The target is a PLAT domain-containing protein from Mycobacteriaceae, possibly just one domain of it. The site is a patch of strands and neighbouring loops, and the binder is a 116-residue nanobody.

Target sequence: MAFITTIIVVHTTRNVTNANTDAAFELRLRWLGMDQNDPRRAIRFPDLPYDERERGRTDMYKFDVSGANGQGVNTANGLQIFMRMLGNAGDGWLPKSIFVLGSGPRTKPIVLGWYSSWSRDDWFDTDEPQPEHLISNLIL

Starting nanobody: EVQLQASGGGLVQAGGSLRLSCAASRSISGVVTEGWYRQAPGKQRELVASIYDTGVPLYPDSVKGRFAISRDNAENTVYLQMNSLKPEDTAVYYCNTLTTKGVEFWGQGTQVTVSS

Co-folded model of the target and the binder:
Amino acid sequence: MAFITTIIVVHTTRNVTNANTDAAFELRLRWLGMDQNDPRRAIRFPDLPYDERERGRTDMYKFDVSGANGQGVNTANGLQIFMRMLGNAGDGWLPKSIFVLGSGPRTKPIVLGWYSSWSRDDWFDTDEPQPEHLISNLIL
Amino acid sequence: EVQLQASGGGLVQAGGSLRLSCAASRSISGVVTEGWYRQAPGKQRELVASIYDTGVPLYPDSVKGRFAISRDNAENTVYLQMNSLKPEDTAVYYCNTLTTKGVEFWGQGTQVTVSS
Repeated sequence: MAFITTIIVVHTTRNVTNANTDAAFELRLRWLGMDQNDPRRAIRFPDLPYDERERGRTDMYKFDVSGANGQGVNTANGLQIFMRMLGNAGDGWLPKSIFVLGSGPRTKPIVLGWYSSWSRDDWFDTDEPQPEHLISNLIL
Repeated sequence: EVQLQASGGGLVQAGGSLRLSCAASRSISGVVTEGWYRQAPGKQRELVASIYDTGVPLYPDSVKGRFAISRDNAENTVYLQMNSLKPEDTAVYYCNTLTTKGVEFWGQGTQVTVSS
């Protein structure tokens, strides 16, 4: 059981033609019993001070998931984390790797997702159903 | 489109058992979790059991040791075995499937009533 207040996403964009994107993304949390109005169901990835998601680049994003009461997220309640590409049709993004860590003030850092070799077929694409993918394959 | 059909609810005396079934109308691709939730009048919906695609189950403390979730992939069906039932287990029980694309499917619900 771990209560986390911070999620860190580290991803590398694959170095192949058209894998890069300027699209906006959301981090989407789901857990068992989550309030339908909880804003952590869709958290915007912050803008960074350089061109993000360029071919071959590794980008790191830090998310505050404390919530209104400061308690954070209990990973033992079936936490799942998704990443969703936003925008209009005709854009795609292909990562090489995605890693997700969680931490909190009373919690050892934990690895929530480990995709060291993202499938070449699993594009994030603005056309449904492919804009959204699970990125938390280590939460049991 | 996939439909989930929950069944097996009913009236049972305290200490008794029930087995709930959740049948999917077809196989679902990319399942992350399948689970059972319950909602009593005036309360929020709460988890009672979840099973990961790996077969690992998850239970809250309130039902641990009394409830067991299982999956039959050949029948596209998830079961919830409920033993040692208490009046506080009285609720409508709903099944749910979550996929790797963030899609959720929900069943209609089945009433479980536990009398003293």

All structures and outcomes here are computed rather than measured, with binding judged in silico by a model's interface score. Numbering is sequential along each chain, without any antibody scheme. Replacements are always in the nanobody, and each step is compared with the baseline, the best design so far.

## Step 1: positions 98 and 100

p.Leu98Phe and p.Thr100Leu both lie in CDR3. Leu98 rests against target Phe82, while Thr100 lies against target Leu134 and shares a backbone-to-backbone hydrogen bond with it. The variant is inferior by the score, and the model cannot place it reliably. Either larger side chain may crowd this region.

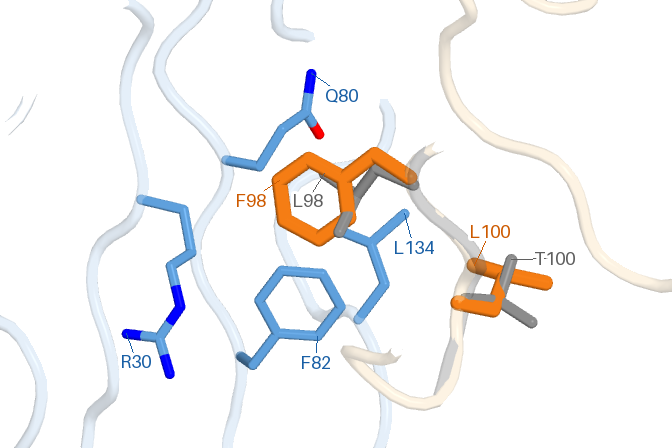
p.Leu98Phe and p.Thr100Leu overlaid on the baseline pose near target Phe82 and Leu134, with old side chains gray, new ones orange and target residues blue. Throughout, dashed lines are the polar contacts of just the one model drawn; the text follows the consensus of the predictions, so the two can differ.

## Step 2: positions 33 and 99

p.Thr33Asn (CDR1) and p.Thr99Met (CDR3) replace residues that only graze target Gln80 and Phe82, respectively. The pair underperforms in silico and yields no dependable pose. Such faint original contacts do little to explain the loss.

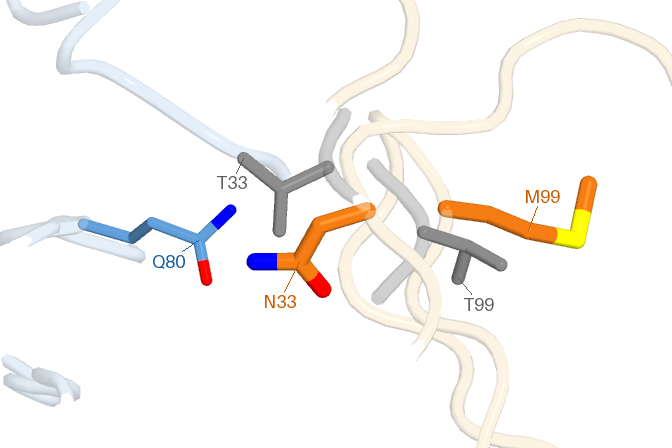
p.Thr33Asn and p.Thr99Met, with target Gln80.

## Step 3: positions 52 and 102

p.Tyr52Val removes a CDR2 ring that contacts target Leu140, and p.Gly102Leu adds a side chain where CDR3 brushes target Phe82 and Glu132. Together they are predicted to diminish binding. The pose is uncertain, but valine may be too short, or leucine too bulky for the space beside the glycine.

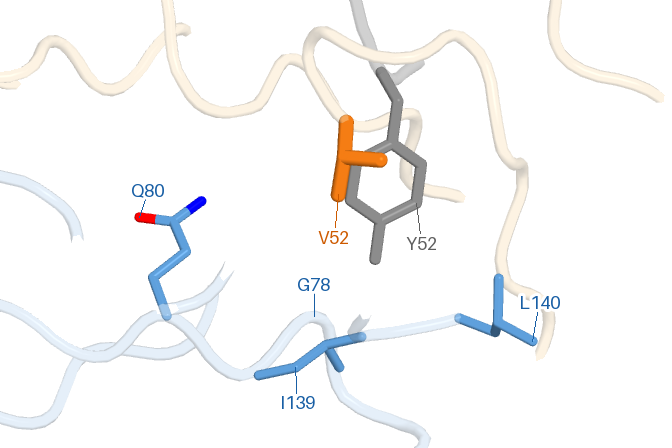
p.Tyr52Val near target Gly78, Gln80 and Leu140.

## Step 4: positions 98 and 99

p.Leu98Ile and p.Thr99Ser alter the residues facing target Phe82, which Leu98 contacts firmly and Thr99 lightly. By the score the result is inferior, with no trustworthy pose. Isoleucine branches closer to the backbone than leucine, so shape may matter here as well as hydrophobicity.

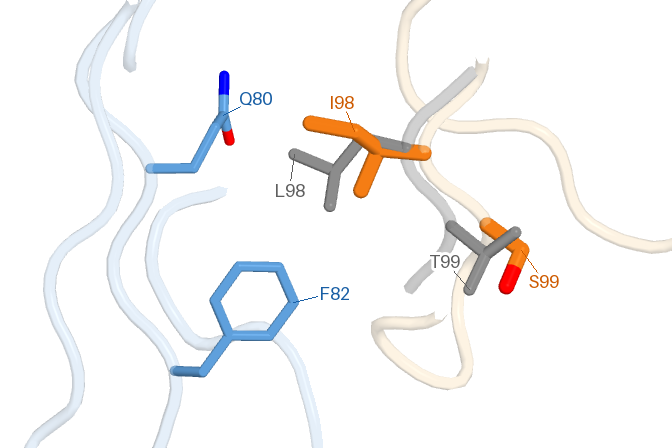
p.Leu98Ile and p.Thr99Ser overlaid on the baseline pose beside target Gln80 and Phe82.

## Step 5: positions 52 and 101

p.Tyr52Phe strips the hydroxyl from the ring touching target Leu140, and p.Lys101Asn shortens the CDR3 residue lying against target His133. This design underperforms in silico, and its placement is unresolved. The missing hydroxyl or the loss of lysine's reach and charge could be responsible.

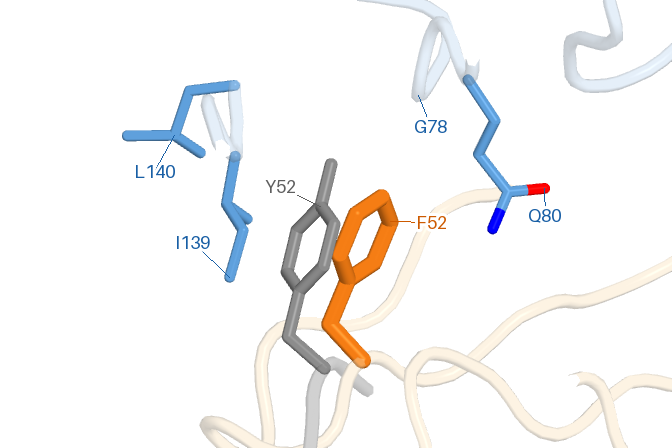
p.Tyr52Phe near target Gly78, Gln80 and Leu140.

## Step 6: positions 56 and 102

p.Val56Ile and p.Gly102Ala each add one carbon. Val56 in CDR2 has no persistent target contact, and Gly102 only skims target Phe82 and Glu132. The pair is predicted to boost binding and becomes the baseline.

Ile56 now reaches target Leu140, and Ala102 settles against Phe82 and Glu132. Both plausibly fill small gaps, and a methyl group may fit at 102 where leucine would not. Their separate contributions are unknown.

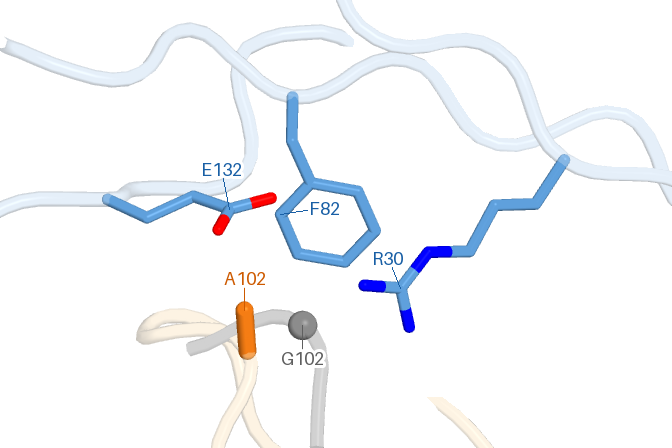
p.Gly102Ala with target Arg30, Phe82 and Glu132.

## Step 7: positions 58 and 59

p.Leu58Val and p.Tyr59Ala shrink neighbouring CDR2 residues. Leu58 grazes the target's Ala76 to Gly78 loop, and Tyr59 grazes target Leu32. The variant is inferior by the score.

The pose shifts, with Val58 meeting target Leu32 and Leu140 and Ala59 making no lasting contact. Nanobody Tyr52 gains target Leu32 and Ile139, and Leu98 gains target Gln80, but Ala102 leaves Phe82 and Glu132. The gains apparently do not repay that loss.

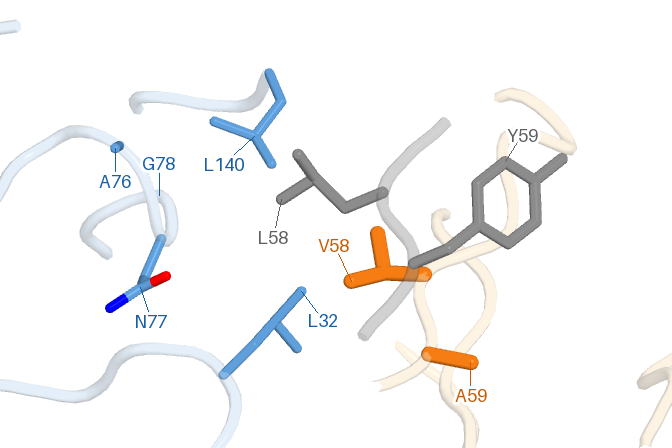
p.Leu58Val and p.Tyr59Ala near target Leu32, Asn77 and Leu140.

## Step 8: positions 56 and 102

p.Ile56Leu reshapes the side chain touching target Leu140, while p.Ala102Val enlarges the one against target Phe82 and Glu132. Predicted binding is greatly diminished, and no reliable pose emerges. Taken with step 3, this suggests little room beyond alanine at 102, though Leu56 may contribute.

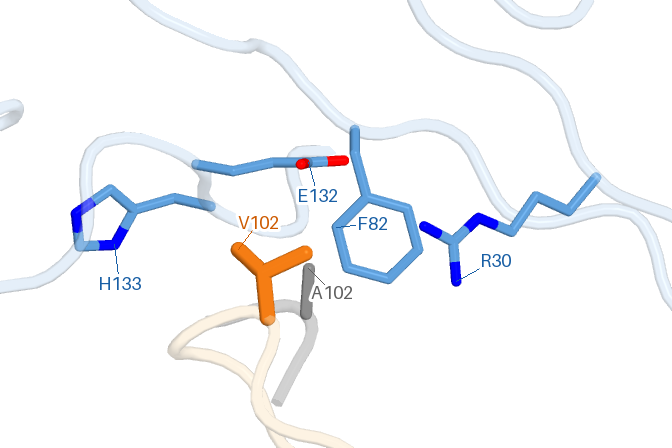
p.Ala102Val overlaid on the baseline pose by target Phe82, Glu132 and His133.

## Step 9: positions 32 and 54

p.Val32Ile extends a CDR1 residue resting on target Gln80, and p.Thr54Leu changes a CDR2 residue without a consistent partner. The design underperforms badly in silico, and the model cannot settle on a pose. Added hydrophobic bulk may obstruct either loop.

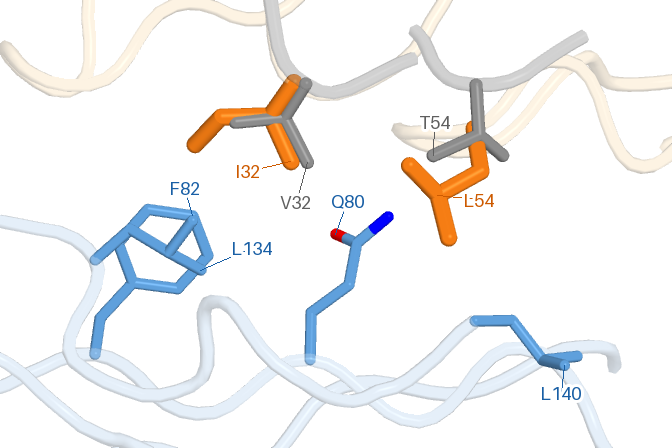
p.Val32Ile and p.Thr54Leu overlaid on the baseline pose near target Gln80 and Leu140.

## Step 10: positions 101 and 104

p.Lys101Gly and p.Glu104Asp shorten CDR3 side chains. In this baseline Lys101 forms a salt bridge with target Asp122 and lies along Gln130 and His133, whereas Glu104 just brushes target Arg30. The result is far inferior by the score and has no credible pose. Losing lysine is the likelier cause, since glycine, like asparagine earlier, cannot supply the charge pair.

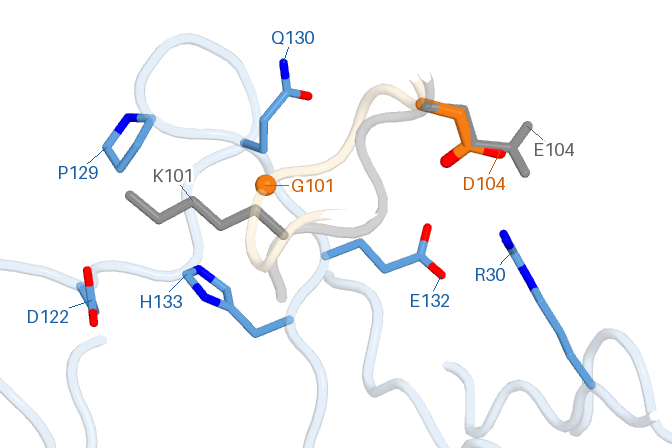
p.Lys101Gly and p.Glu104Asp overlaid on the baseline pose with target Arg30, Asp122 and His133.

## Step 11: positions 33 and 100

p.Thr33Ser trims the residue grazing target Gln80, and p.Thr100Tyr puts a ring where the backbone bonds to target Leu134. These replacements are predicted to diminish binding sharply, and the pose is uncertain. Like leucine in step 1, tyrosine may be too bulky to let the backbones meet.

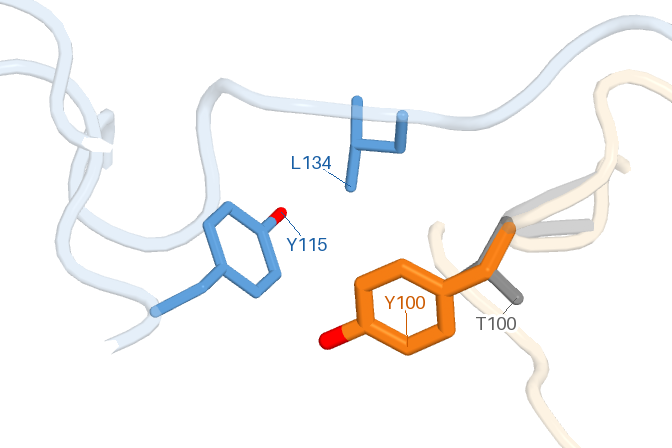
p.Thr100Tyr overlaid on the baseline pose near target Tyr115 and Leu134.

## Step 12: positions 33 and 54

p.Thr33Ser is now paired with p.Thr54Ser. Thr33 lightly touches target Gln80, and Thr54 has no stable contact. This variant outperforms the baseline in silico, so both serines are carried forward.

Ser33 hydrogen-bonds to Gln80, while Ser54 still has no regular partner. Dropping a methyl may free the hydroxyl at 33 to orient better. The result also points toward Tyr100 as the problem in step 11.

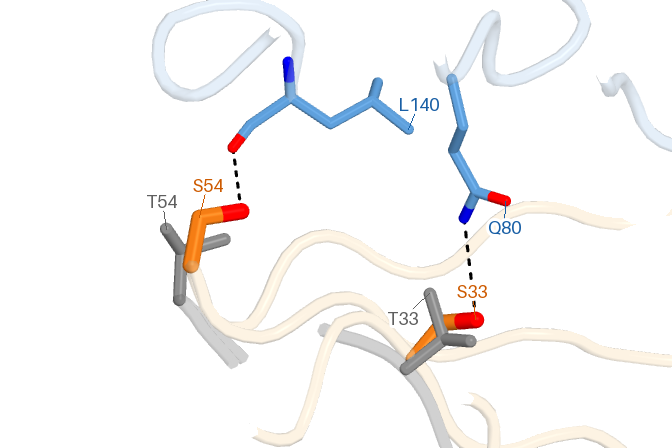
p.Thr33Ser and p.Thr54Ser with target Gln80 and Leu140.

## Step 13: positions 57 and 100

p.Pro57Ala changes a CDR2 residue with no sustained contact, and p.Thr100Asp changes the one touching and backbone-bonded to target Leu134. The pair is superior by the score and joins the baseline.

Asp100 keeps both interactions, consistent with a compact polar residue suiting this spot, and Ala57 gains no partner. Meanwhile nanobody Val32 and Ser33 lose their interactions with target Gln80, and Leu58 loses a contact with target Leu32. These contacts do not explain the improvement.

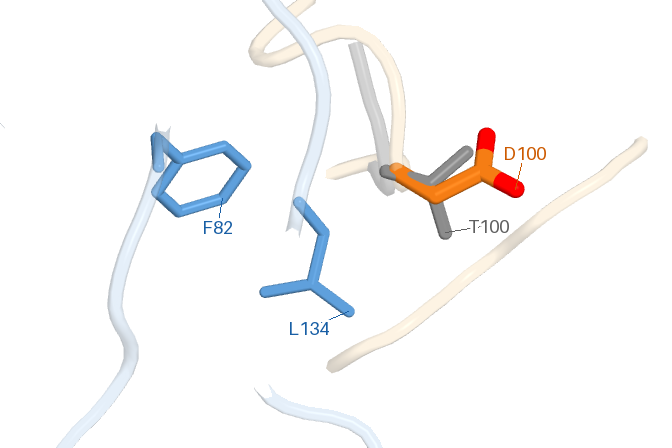
p.Thr100Asp beside target Phe82 and Leu134.

## Step 14: positions 52 and 98

p.Tyr52Gln replaces a ring now spanning target Gly78, Gln80 and Leu140, and p.Leu98Glu puts a charge where leucine meets target Phe82. A large drop in binding is predicted, with no convincing pose. Both give up hydrophobic surface, and burying a carboxylate against phenylalanine would probably be costly.

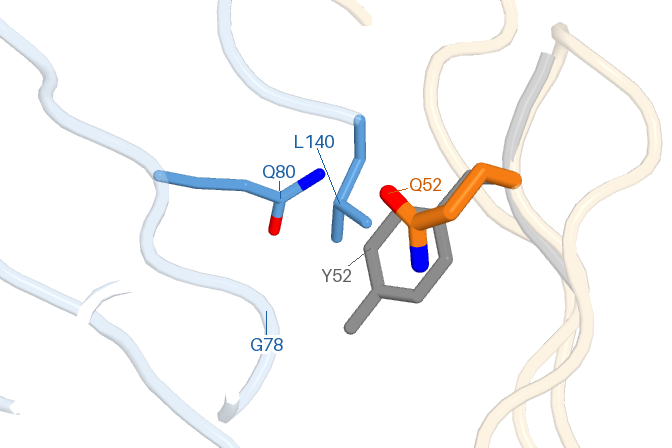
p.Tyr52Gln overlaid on the baseline pose near target Gly78, Gln80 and Leu140.

## Step 15: positions 52 and 56

p.Tyr52Leu and p.Ile56Trp change residues that share target Leu140, with Tyr52 also covering target Gly78 and Gln80. The variant is much inferior by the score and cannot be placed with confidence. Leucine lacks tyrosine's flat ring and hydroxyl, and tryptophan may overfill the space beside Leu140.

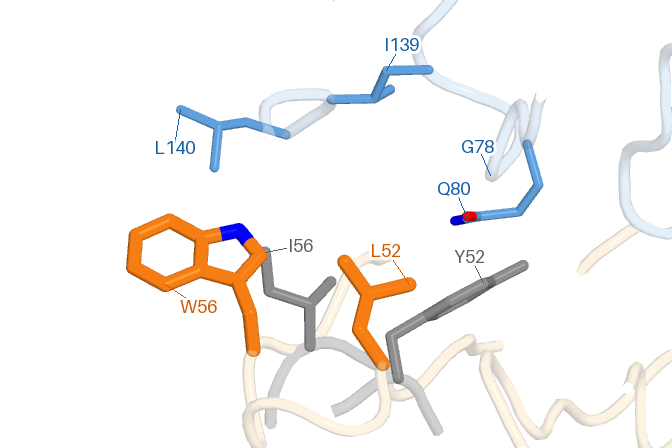
p.Tyr52Leu and p.Ile56Trp near target Gly78, Gln80 and Leu140.

## Step 16: positions 32 and 104

p.Val32Gln changes a residue that now leans on target Leu134, and p.Glu104Trp one with no steady partner. In silico the design underperforms by a wide margin, leaving its pose undetermined. Glutamine, like isoleucine earlier, may be too long for position 32, although tryptophan could also disturb CDR3.

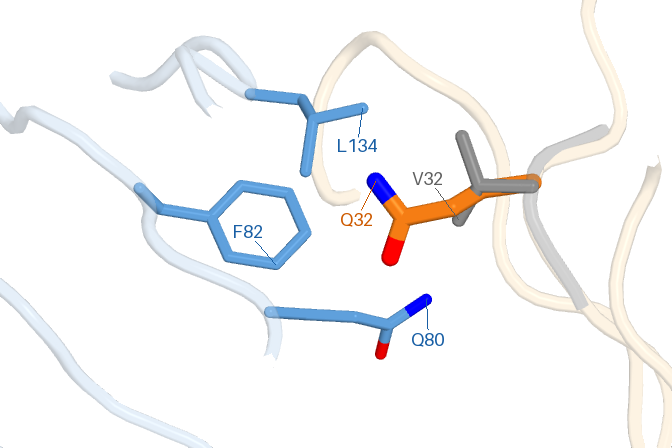
p.Val32Gln overlaid on the baseline pose by target Gln80, Phe82 and Leu134.

## The resulting design

The best design comes from step 13 and carries p.Thr33Ser, p.Thr54Ser, p.Val56Ile, p.Pro57Ala, p.Thr100Asp and p.Gly102Ala. It is far superior to the start by the score, with a moderately confident predicted interface.

Final nanobody: EVQLQASGGGLVQAGGSLRLSCAASRSISGVVSEGWYRQAPGKQRELVASIYDSGIALYPDSVKGRFAISRDNAENTVYLQMNSLKPEDTAVYYCNTLTDKAVEFWGQGTQVTVSS

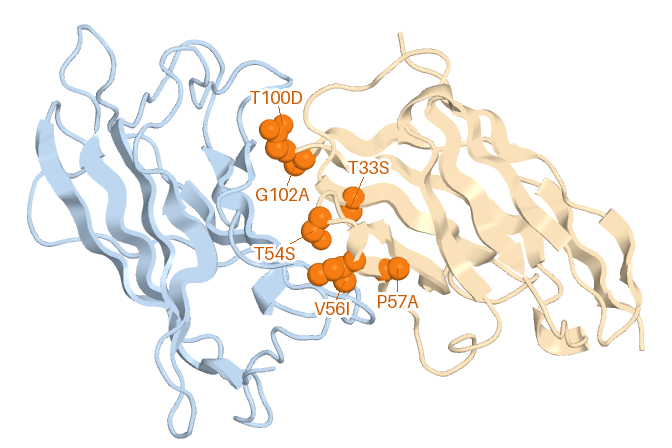
The final complex, with the target pale blue, the nanobody pale orange and side chains that differ from the start as orange spheres.

## What this target wants

The predictions favor a closely fitted CDR3 on the target's strands. That means leucine at 98 against Phe82, a compact polar residue at 100 backbone-bonded to Leu134, lysine at 101 reaching Asp122 and His133, and alanine at 102 against Phe82 and Glu132. In CDR1, valine at 32 adds a small hydrophobic contact with target Leu134.

Around target Leu140, they favor tyrosine at 52, isoleucine at 56 and serine at 54, which hydrogen-bonds to the Leu140 backbone in the final model. Nanobody Leu58 and framework Leu47 cover target Asn77 and Leu32, respectively.

They argue against replacing Tyr52, Leu98 or Lys101, and against bulky side chains at 32, 54, 100 or 102. Because every replacement is tested in a pair, these preferences remain inferences.